The target was an exosome subunit, or possibly one domain of it, with this sequence: MTFALQRQSMGILHVHAAATAHELQDIDLVTQALEWLTETEWNVDMTTSYHGPRVAMLSTQIKKNKQIESFVEKLKPHHDTILSELDARLDEDNVIHLRLNLESVIGQKVELISSTDSYPVIKIRIKLAVYPGQEVKSIAAEIFG

The starting design was a 63-residue helical minibinder: QSLLKRLVKEFREDEEFRKSLAQAVRRNPKFREKFRRFIEENRGKFSPEEREELEKMEREVFS

A model of the two together, with the target as the first chain:
Amino acid sequence: MTFALQRQSMGILHVHAAATAHELQDIDLVTQALEWLTETEWNVDMTTSYHGPRVAMLSTQIKKNKQIESFVEKLKPHHDTILSELDARLDEDNVIHLRLNLESVIGQKVELISSTDSYPVIKIRIKLAVYPGQEVKSIAAEIFG
Amino acid sequence: QSLLKRLVKEFREDEEFRKSLAQAVRRNPKFREKFRRFIEENRGKFSPEEREELEKMEREVFS
């Protein structure tokens, strides 16, 4: 790709990612895997519930263009799947929803999970930049085509 | 079931995951050391019968 076709015209405003981890898991290992995935620092928020095991709520935002581009590249094995399932994944707020297998990411494998799977997941929300006169599906096709 | 047991199962059953994990361990000294420590902290959760598969994974990823 030539430099004149700049990556900041990719059509993504930001990516939000979230996961949960139980306190009995190795949160440091999980956090390191998540930082590999998004190339961002993750916020860790522990629950304070009176009964039951504590849960870590993990989240980040990807806002820098190079980080967004790197993340989209890590999704490359699944670009065709994302497009073929776009009607089910794209909401009315121009957000594409994905679920990734958290355990696969520990081994630096990006695996897309169907919505019916029970695996521990990383929930991904990709906010598309859709300006007047643009069609959202055309933007998605440019990103994942 | 513990995270490590699930990772060992995935390592046995998914060739792509096996190659990816081994490469991640090879390429990243910080991850390599953290993964080694994670295994040692969790080895005691494995029965003698289960340990053979864990040791196969260790030999491949830490070679």

The site had two main parts. One was a target helix carrying D26, D28, L29 and Q32. The other ran from target E103 to E111, with S104, I106 and G107 in a helix and Q108 and K109 in the loop after it. All structures and binding outcomes here were computed, not measured. Each mutant was made from, and compared with, the best design so far, and replacements always refer to the binder.

## Mutant 1: E16->K

E16->K was disfavored by the calculation. In binder helix 2, E16 lay against target K109, and the new lysine did the same. The contact survived, but it now paired positive charges, so repulsion was the likely cost.

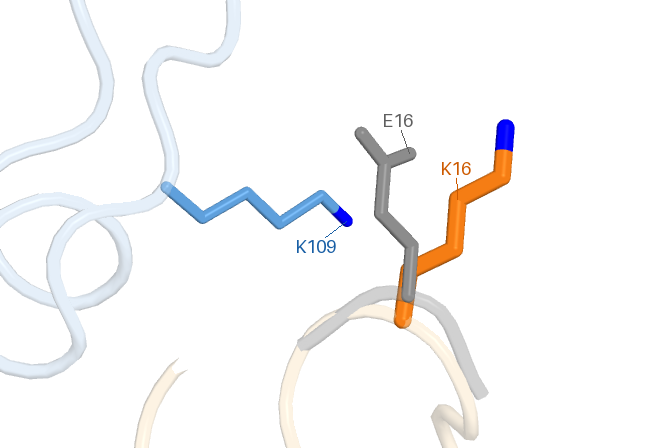
E16->K beside target K109, with the old side chain in gray, the new one in orange and target residues in blue. Dashes in these pictures mark polar contacts in a single prediction; only those that persist from model to model count as bonds in the text.

## Mutant 2: F35->Y

The calculation strongly disfavored F35->Y. Binder F35, in helix 3, had rested on target L29, whereas the mutant could not be placed reliably on the target. Tyrosine adds only a hydroxyl, which suggested that this hydrophobic contact had little tolerance for a polar group.

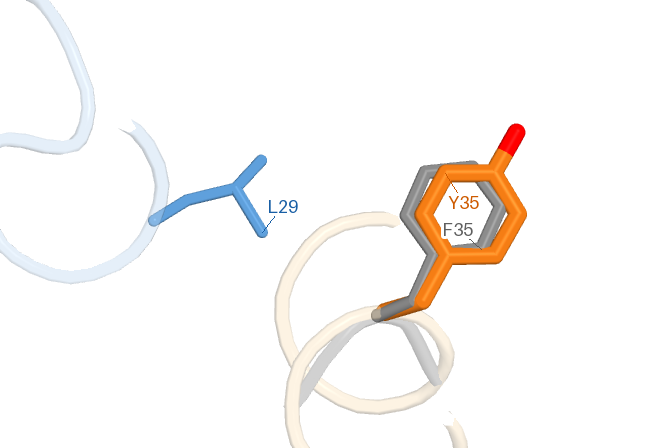
F35->Y near target L29, overlaid on the earlier design's pose.

## Mutant 3: L7->Y

L7->Y was heavily disfavored. From binder helix 1, the leucine had contacted target E103 and I106. No dependable binding mode emerged with tyrosine, perhaps because its larger, rigid ring did not fit the space that leucine filled.

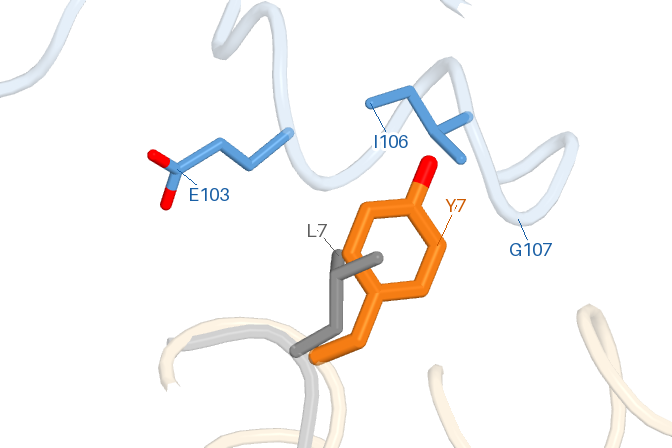
L7->Y with target E103, I106 and G107, overlaid on the earlier design's pose.

## Mutant 4: I39->V/S63->G

I39->V/S63->G was favored by the calculation, and both replacements were carried forward. Neither position 39 in helix 3 nor position 63 at the binder's end touched the target consistently, before or after. Elsewhere, binder N42 gained a hydrogen bond to target Q25, and binder F17 lost contact with target K109. A small shift in how the helices sat was plausible, but the contacts did not reveal which replacement mattered.

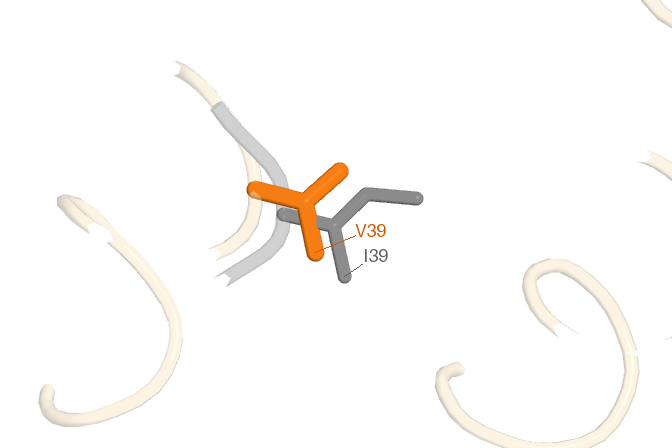
I39->V, with no target residue close enough to be drawn.

## Mutant 5: F17->Y/F35->Q

F17->Y/F35->Q was disfavored by a wide margin. Binder F17 in helix 2 had covered target S104 and G107, while F35 had met target L29. With both side chains made more polar, the prediction gave no trustworthy complex. Weakened hydrophobic packing was a reasonable explanation, though either replacement could have been responsible.

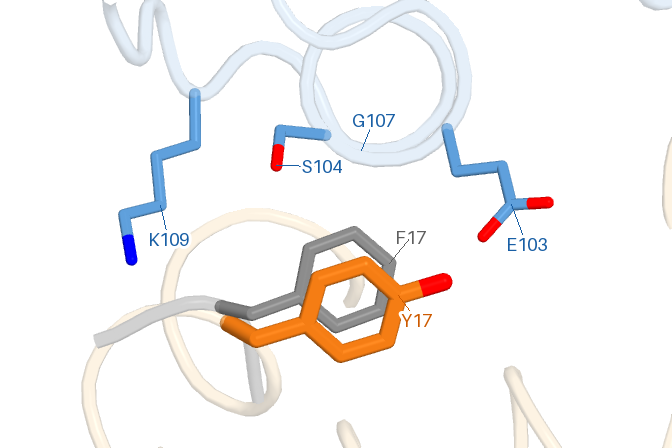
F17->Y with target E103, S104, G107 and K109, overlaid on the earlier design's pose.

## Mutant 6: D14->S

The calculation strongly disfavored D14->S. Sitting in the loop between binder helices 1 and 2, D14 had formed a salt bridge with target K109 while lying near the like charge of target E111. Serine removed that repulsion but offered K109 only a hydrogen bond. In this background the trade appeared to be a poor one.

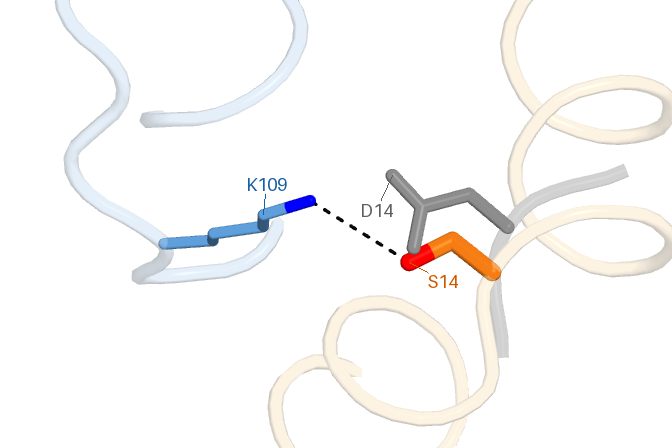
D14->S beside target K109.

## Mutant 7: K30->S/N42->I

K30->S/N42->I, both in helix 3, was sharply disfavored. Binder K30 had only grazed target Q32, and binder N42 had hydrogen-bonded to target Q25. The mutant's placement was too uncertain to read new contacts. An isoleucine side chain cannot make that hydrogen bond, which may have contributed, but the lysine was lost at the same time.

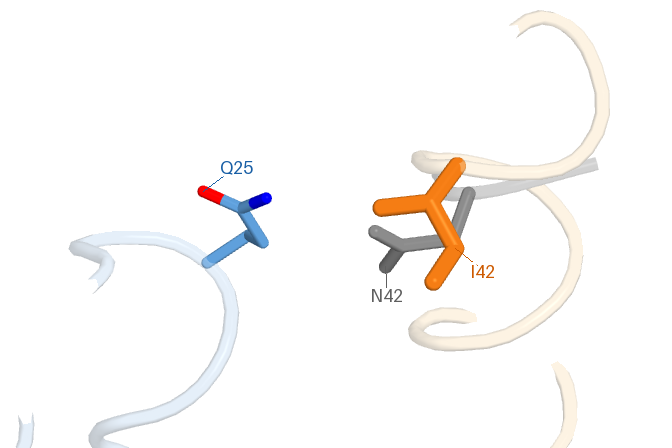
N42->I beside target Q25.

## Mutant 8: K34->H

K34->H was strongly disfavored by the calculation. The lysine in binder helix 3 had leaned on target Q32. Histidine touched target D28 and hydrogen-bonded to Q32 and the backbone of L29, while binder S20 lost its hydrogen bond to the backbone of target Q108. These contacts did not readily explain so large a drop, although removing a positive charge near the acidic target D26 and D28 may have hurt.

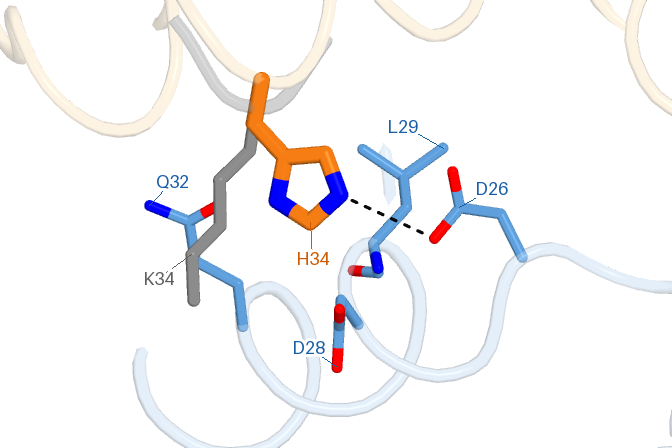
K34->H among target D26, D28, L29 and Q32.

## Mutant 9: D14->S/F31->L

The calculation favored D14->S/F31->L, and the pair joined the best design so far. Binder S14 had no consistent target contact, so the salt bridge to K109 and the repulsion from E111 were both gone. In helix 3, binder F31 had pressed on target Q32, whereas leucine lightly brushed target L29, Q32, I106 and Q108.

The surrounding interface shifted too. Binder L21 reached target I106, binder L3 left target E103, and binder F17 left target G107. Binder E10 now lay near target E103 instead of E111, and binder E16 approached target E111.

Since D14->S alone had fared badly on the same parent, F31->L made the difference. The smaller side chain may have let the binder settle into a position that depended less on the salt bridge from its loop.

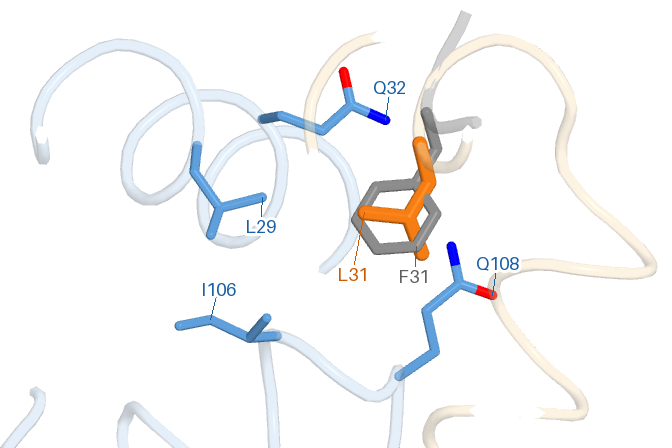
F31->L among target L29, Q32, I106 and Q108.

## Mutant 10: E10->K

E10->K was favored and was kept. The glutamate in binder helix 1 had sat near the like charge of target E103. Lysine instead lay along target E103 and S104 and formed a salt bridge with E111, so the gain probably came from turning repulsion into attraction. Binder R6 also picked up target P120, binder F17 met target E103, and binder E16 was no longer close to target E111.

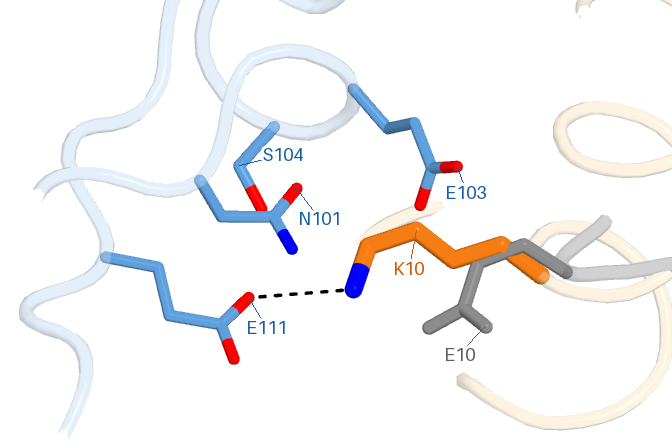
E10->K among target N101, E103, S104 and E111.

## Mutant 11: K10->Y/L31->F

K10->Y/L31->F was heavily disfavored by the calculation. Tyrosine still touched target E103 and S104, but a hydrogen bond replaced the salt bridge to E111. The restored phenylalanine sat against target L29 and Q32. Binder S20 and K34 gained hydrogen bonds, while binder R6, L21 and A24 lost their contacts with target P120, I106 and G107, respectively. Both the missing charge and the extra bulk at position 31 were plausible causes.

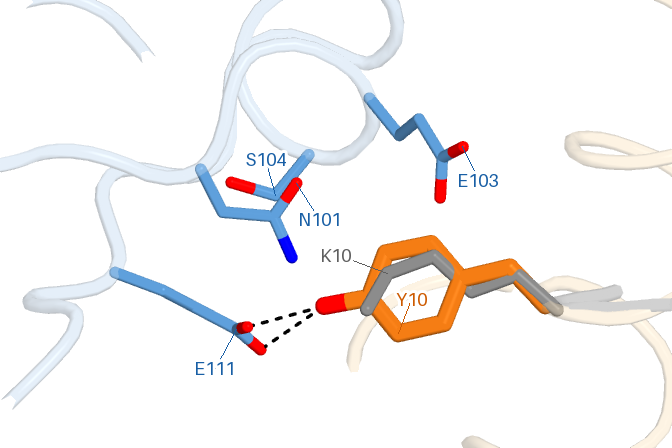
K10->Y among target N101, E103, S104 and E111.

## Mutant 12: K10->R/F35->D

The calculation disfavored K10->R/F35->D by a large margin and found no reliable docking arrangement. Arginine preserved the charge that had paired with target E111, whereas aspartate put a charge where phenylalanine had covered target L29. Chemically, F35->D was the likelier culprit, but arginine was never tested alone.

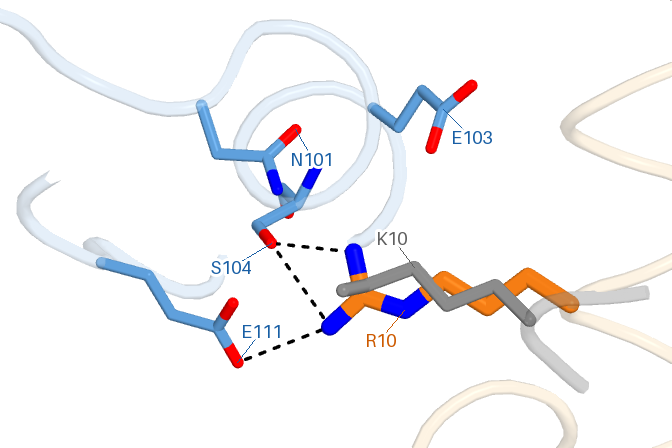
K10->R with target N101, E103, S104 and E111.

## Mutant 13: R6->I/S20->T

R6->I/S20->T was strongly disfavored. Binder R6 in helix 1 had formed a salt bridge with target E103 and rested on Y119 and P120, and binder S20 in helix 2 had touched target K109. How the mutant would sit was left unresolved. Losing the salt bridge may have mattered, and both new residues are beta-branched, which tends to destabilize helices.

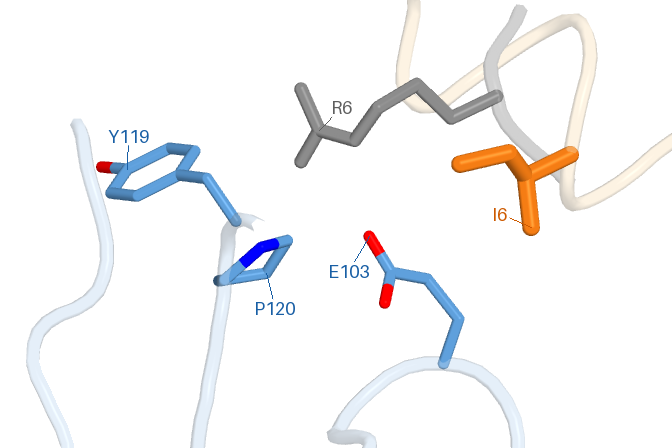
R6->I with target E103, Y119 and P120.

## Mutant 14: F17->D/K30->A

F17->D/K30->A was sharply disfavored, with no convincing complex predicted. Binder F17 had lain against target E103 and S104, and binder K30 against target Q32. Aspartate would remove the aromatic surface and bring a negative charge toward E103, a likely penalty, though the effect of shortening K30 could not be separated from it.

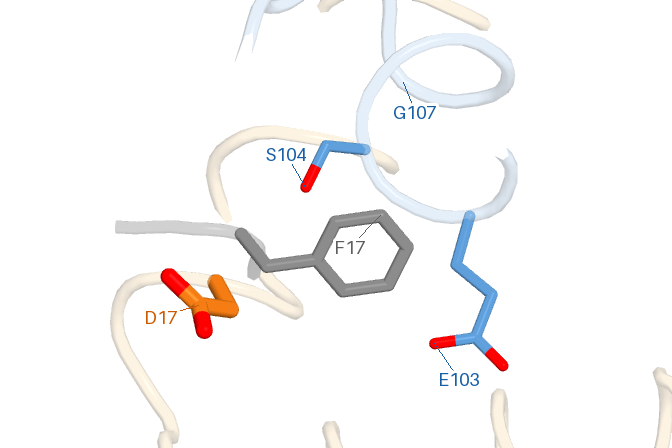
F17->D with target E103, S104 and G107, overlaid on the earlier design's pose.

## Mutant 15: A24->S/F35->V

The calculation was essentially indifferent to A24->S/F35->V, and the pair was not kept. In binder helix 2, alanine had touched target G107 and Q108, and serine retained only Q108. Valine just reached target L29, and binder L21 lost target I106. The result suggested that position 35 needed nonpolar character more than an aromatic ring, at least alongside S24.

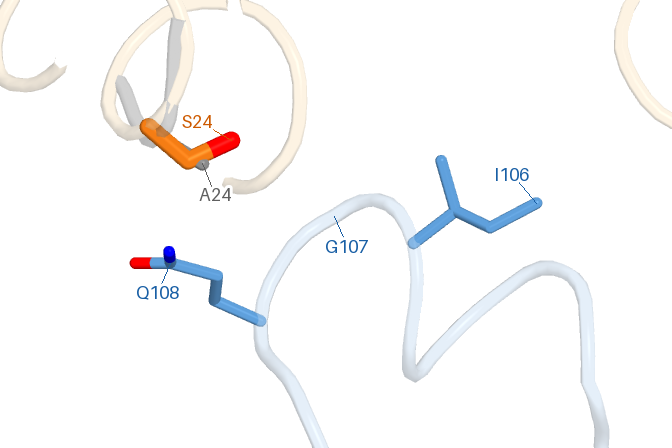
A24->S beside target I106, G107 and Q108.

## Mutant 16: K10->L/E16->K

K10->L/E16->K was strongly disfavored by the calculation. Leucine only skimmed target S104, giving up the contact with E103 and the salt bridge to E111. Binder K16 still touched target K109, but without the salt bridge that glutamate had made. Binder R6, F17 and L21 also lost contact with target P120, E103 and I106, respectively. Poorer charge matching at both positions was the likely reason, consistent with mutants 1 and 10.

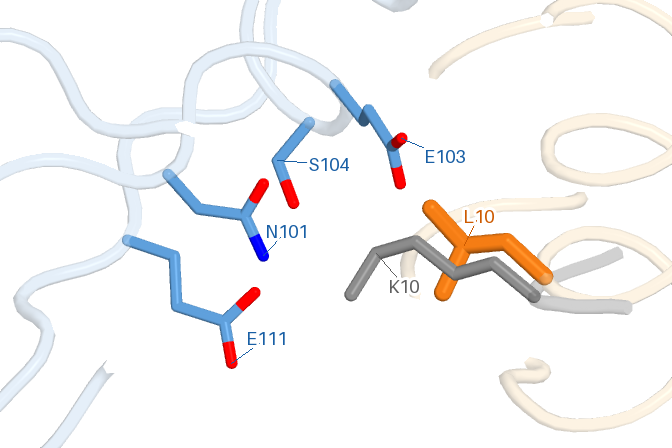
K10->L among target N101, E103, S104 and E111.

## The final design and the target's preferences

The best design overall was mutant 10, carrying E10->K/D14->S/F31->L/I39->V/S63->G. The calculation strongly favored it over the start and predicted its interface with confidence.

Its sequence was: QSLLKRLVKKFRESEEFRKSLAQAVRRNPKLREKFRRFVEENRGKFSPEEREELEKMEREVFG

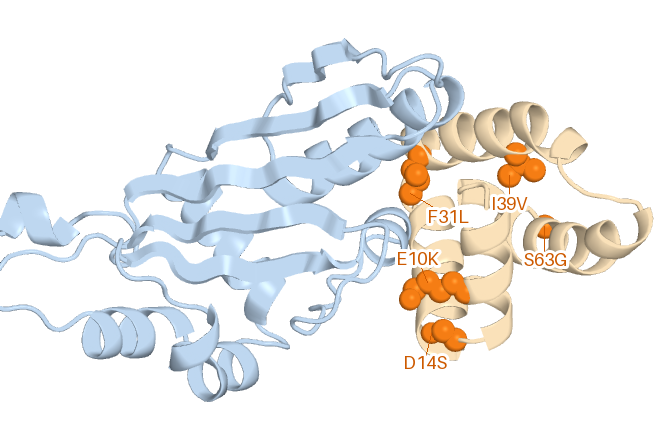
The whole final complex, with the target in pale blue, the binder in pale orange and the side chains that differ from the start as orange spheres.

The predictions favored a hydrophobic center, with binder L3, L7, F17, L21 and A24 over the target stretch from E103 to Q108, and binder F35 and F38 on target L29. Leucine was preferred to phenylalanine at binder position 31 when position 14 was serine, and that serine was favored only together with the leucine.

Around this center they favored complementary charges: binder R6 and K10 facing target E103 and E111, binder K34 and K45 facing target D28 and E23, and the acidic binder E16 facing target K109. On these predictions, the things to avoid were tyrosine at binder position 7, lysine at 16 and histidine at 34. With less certainty, because most came from paired replacements, the same went for polar side chains at 17 or 35 and for losing the positive charge at 6 or 10.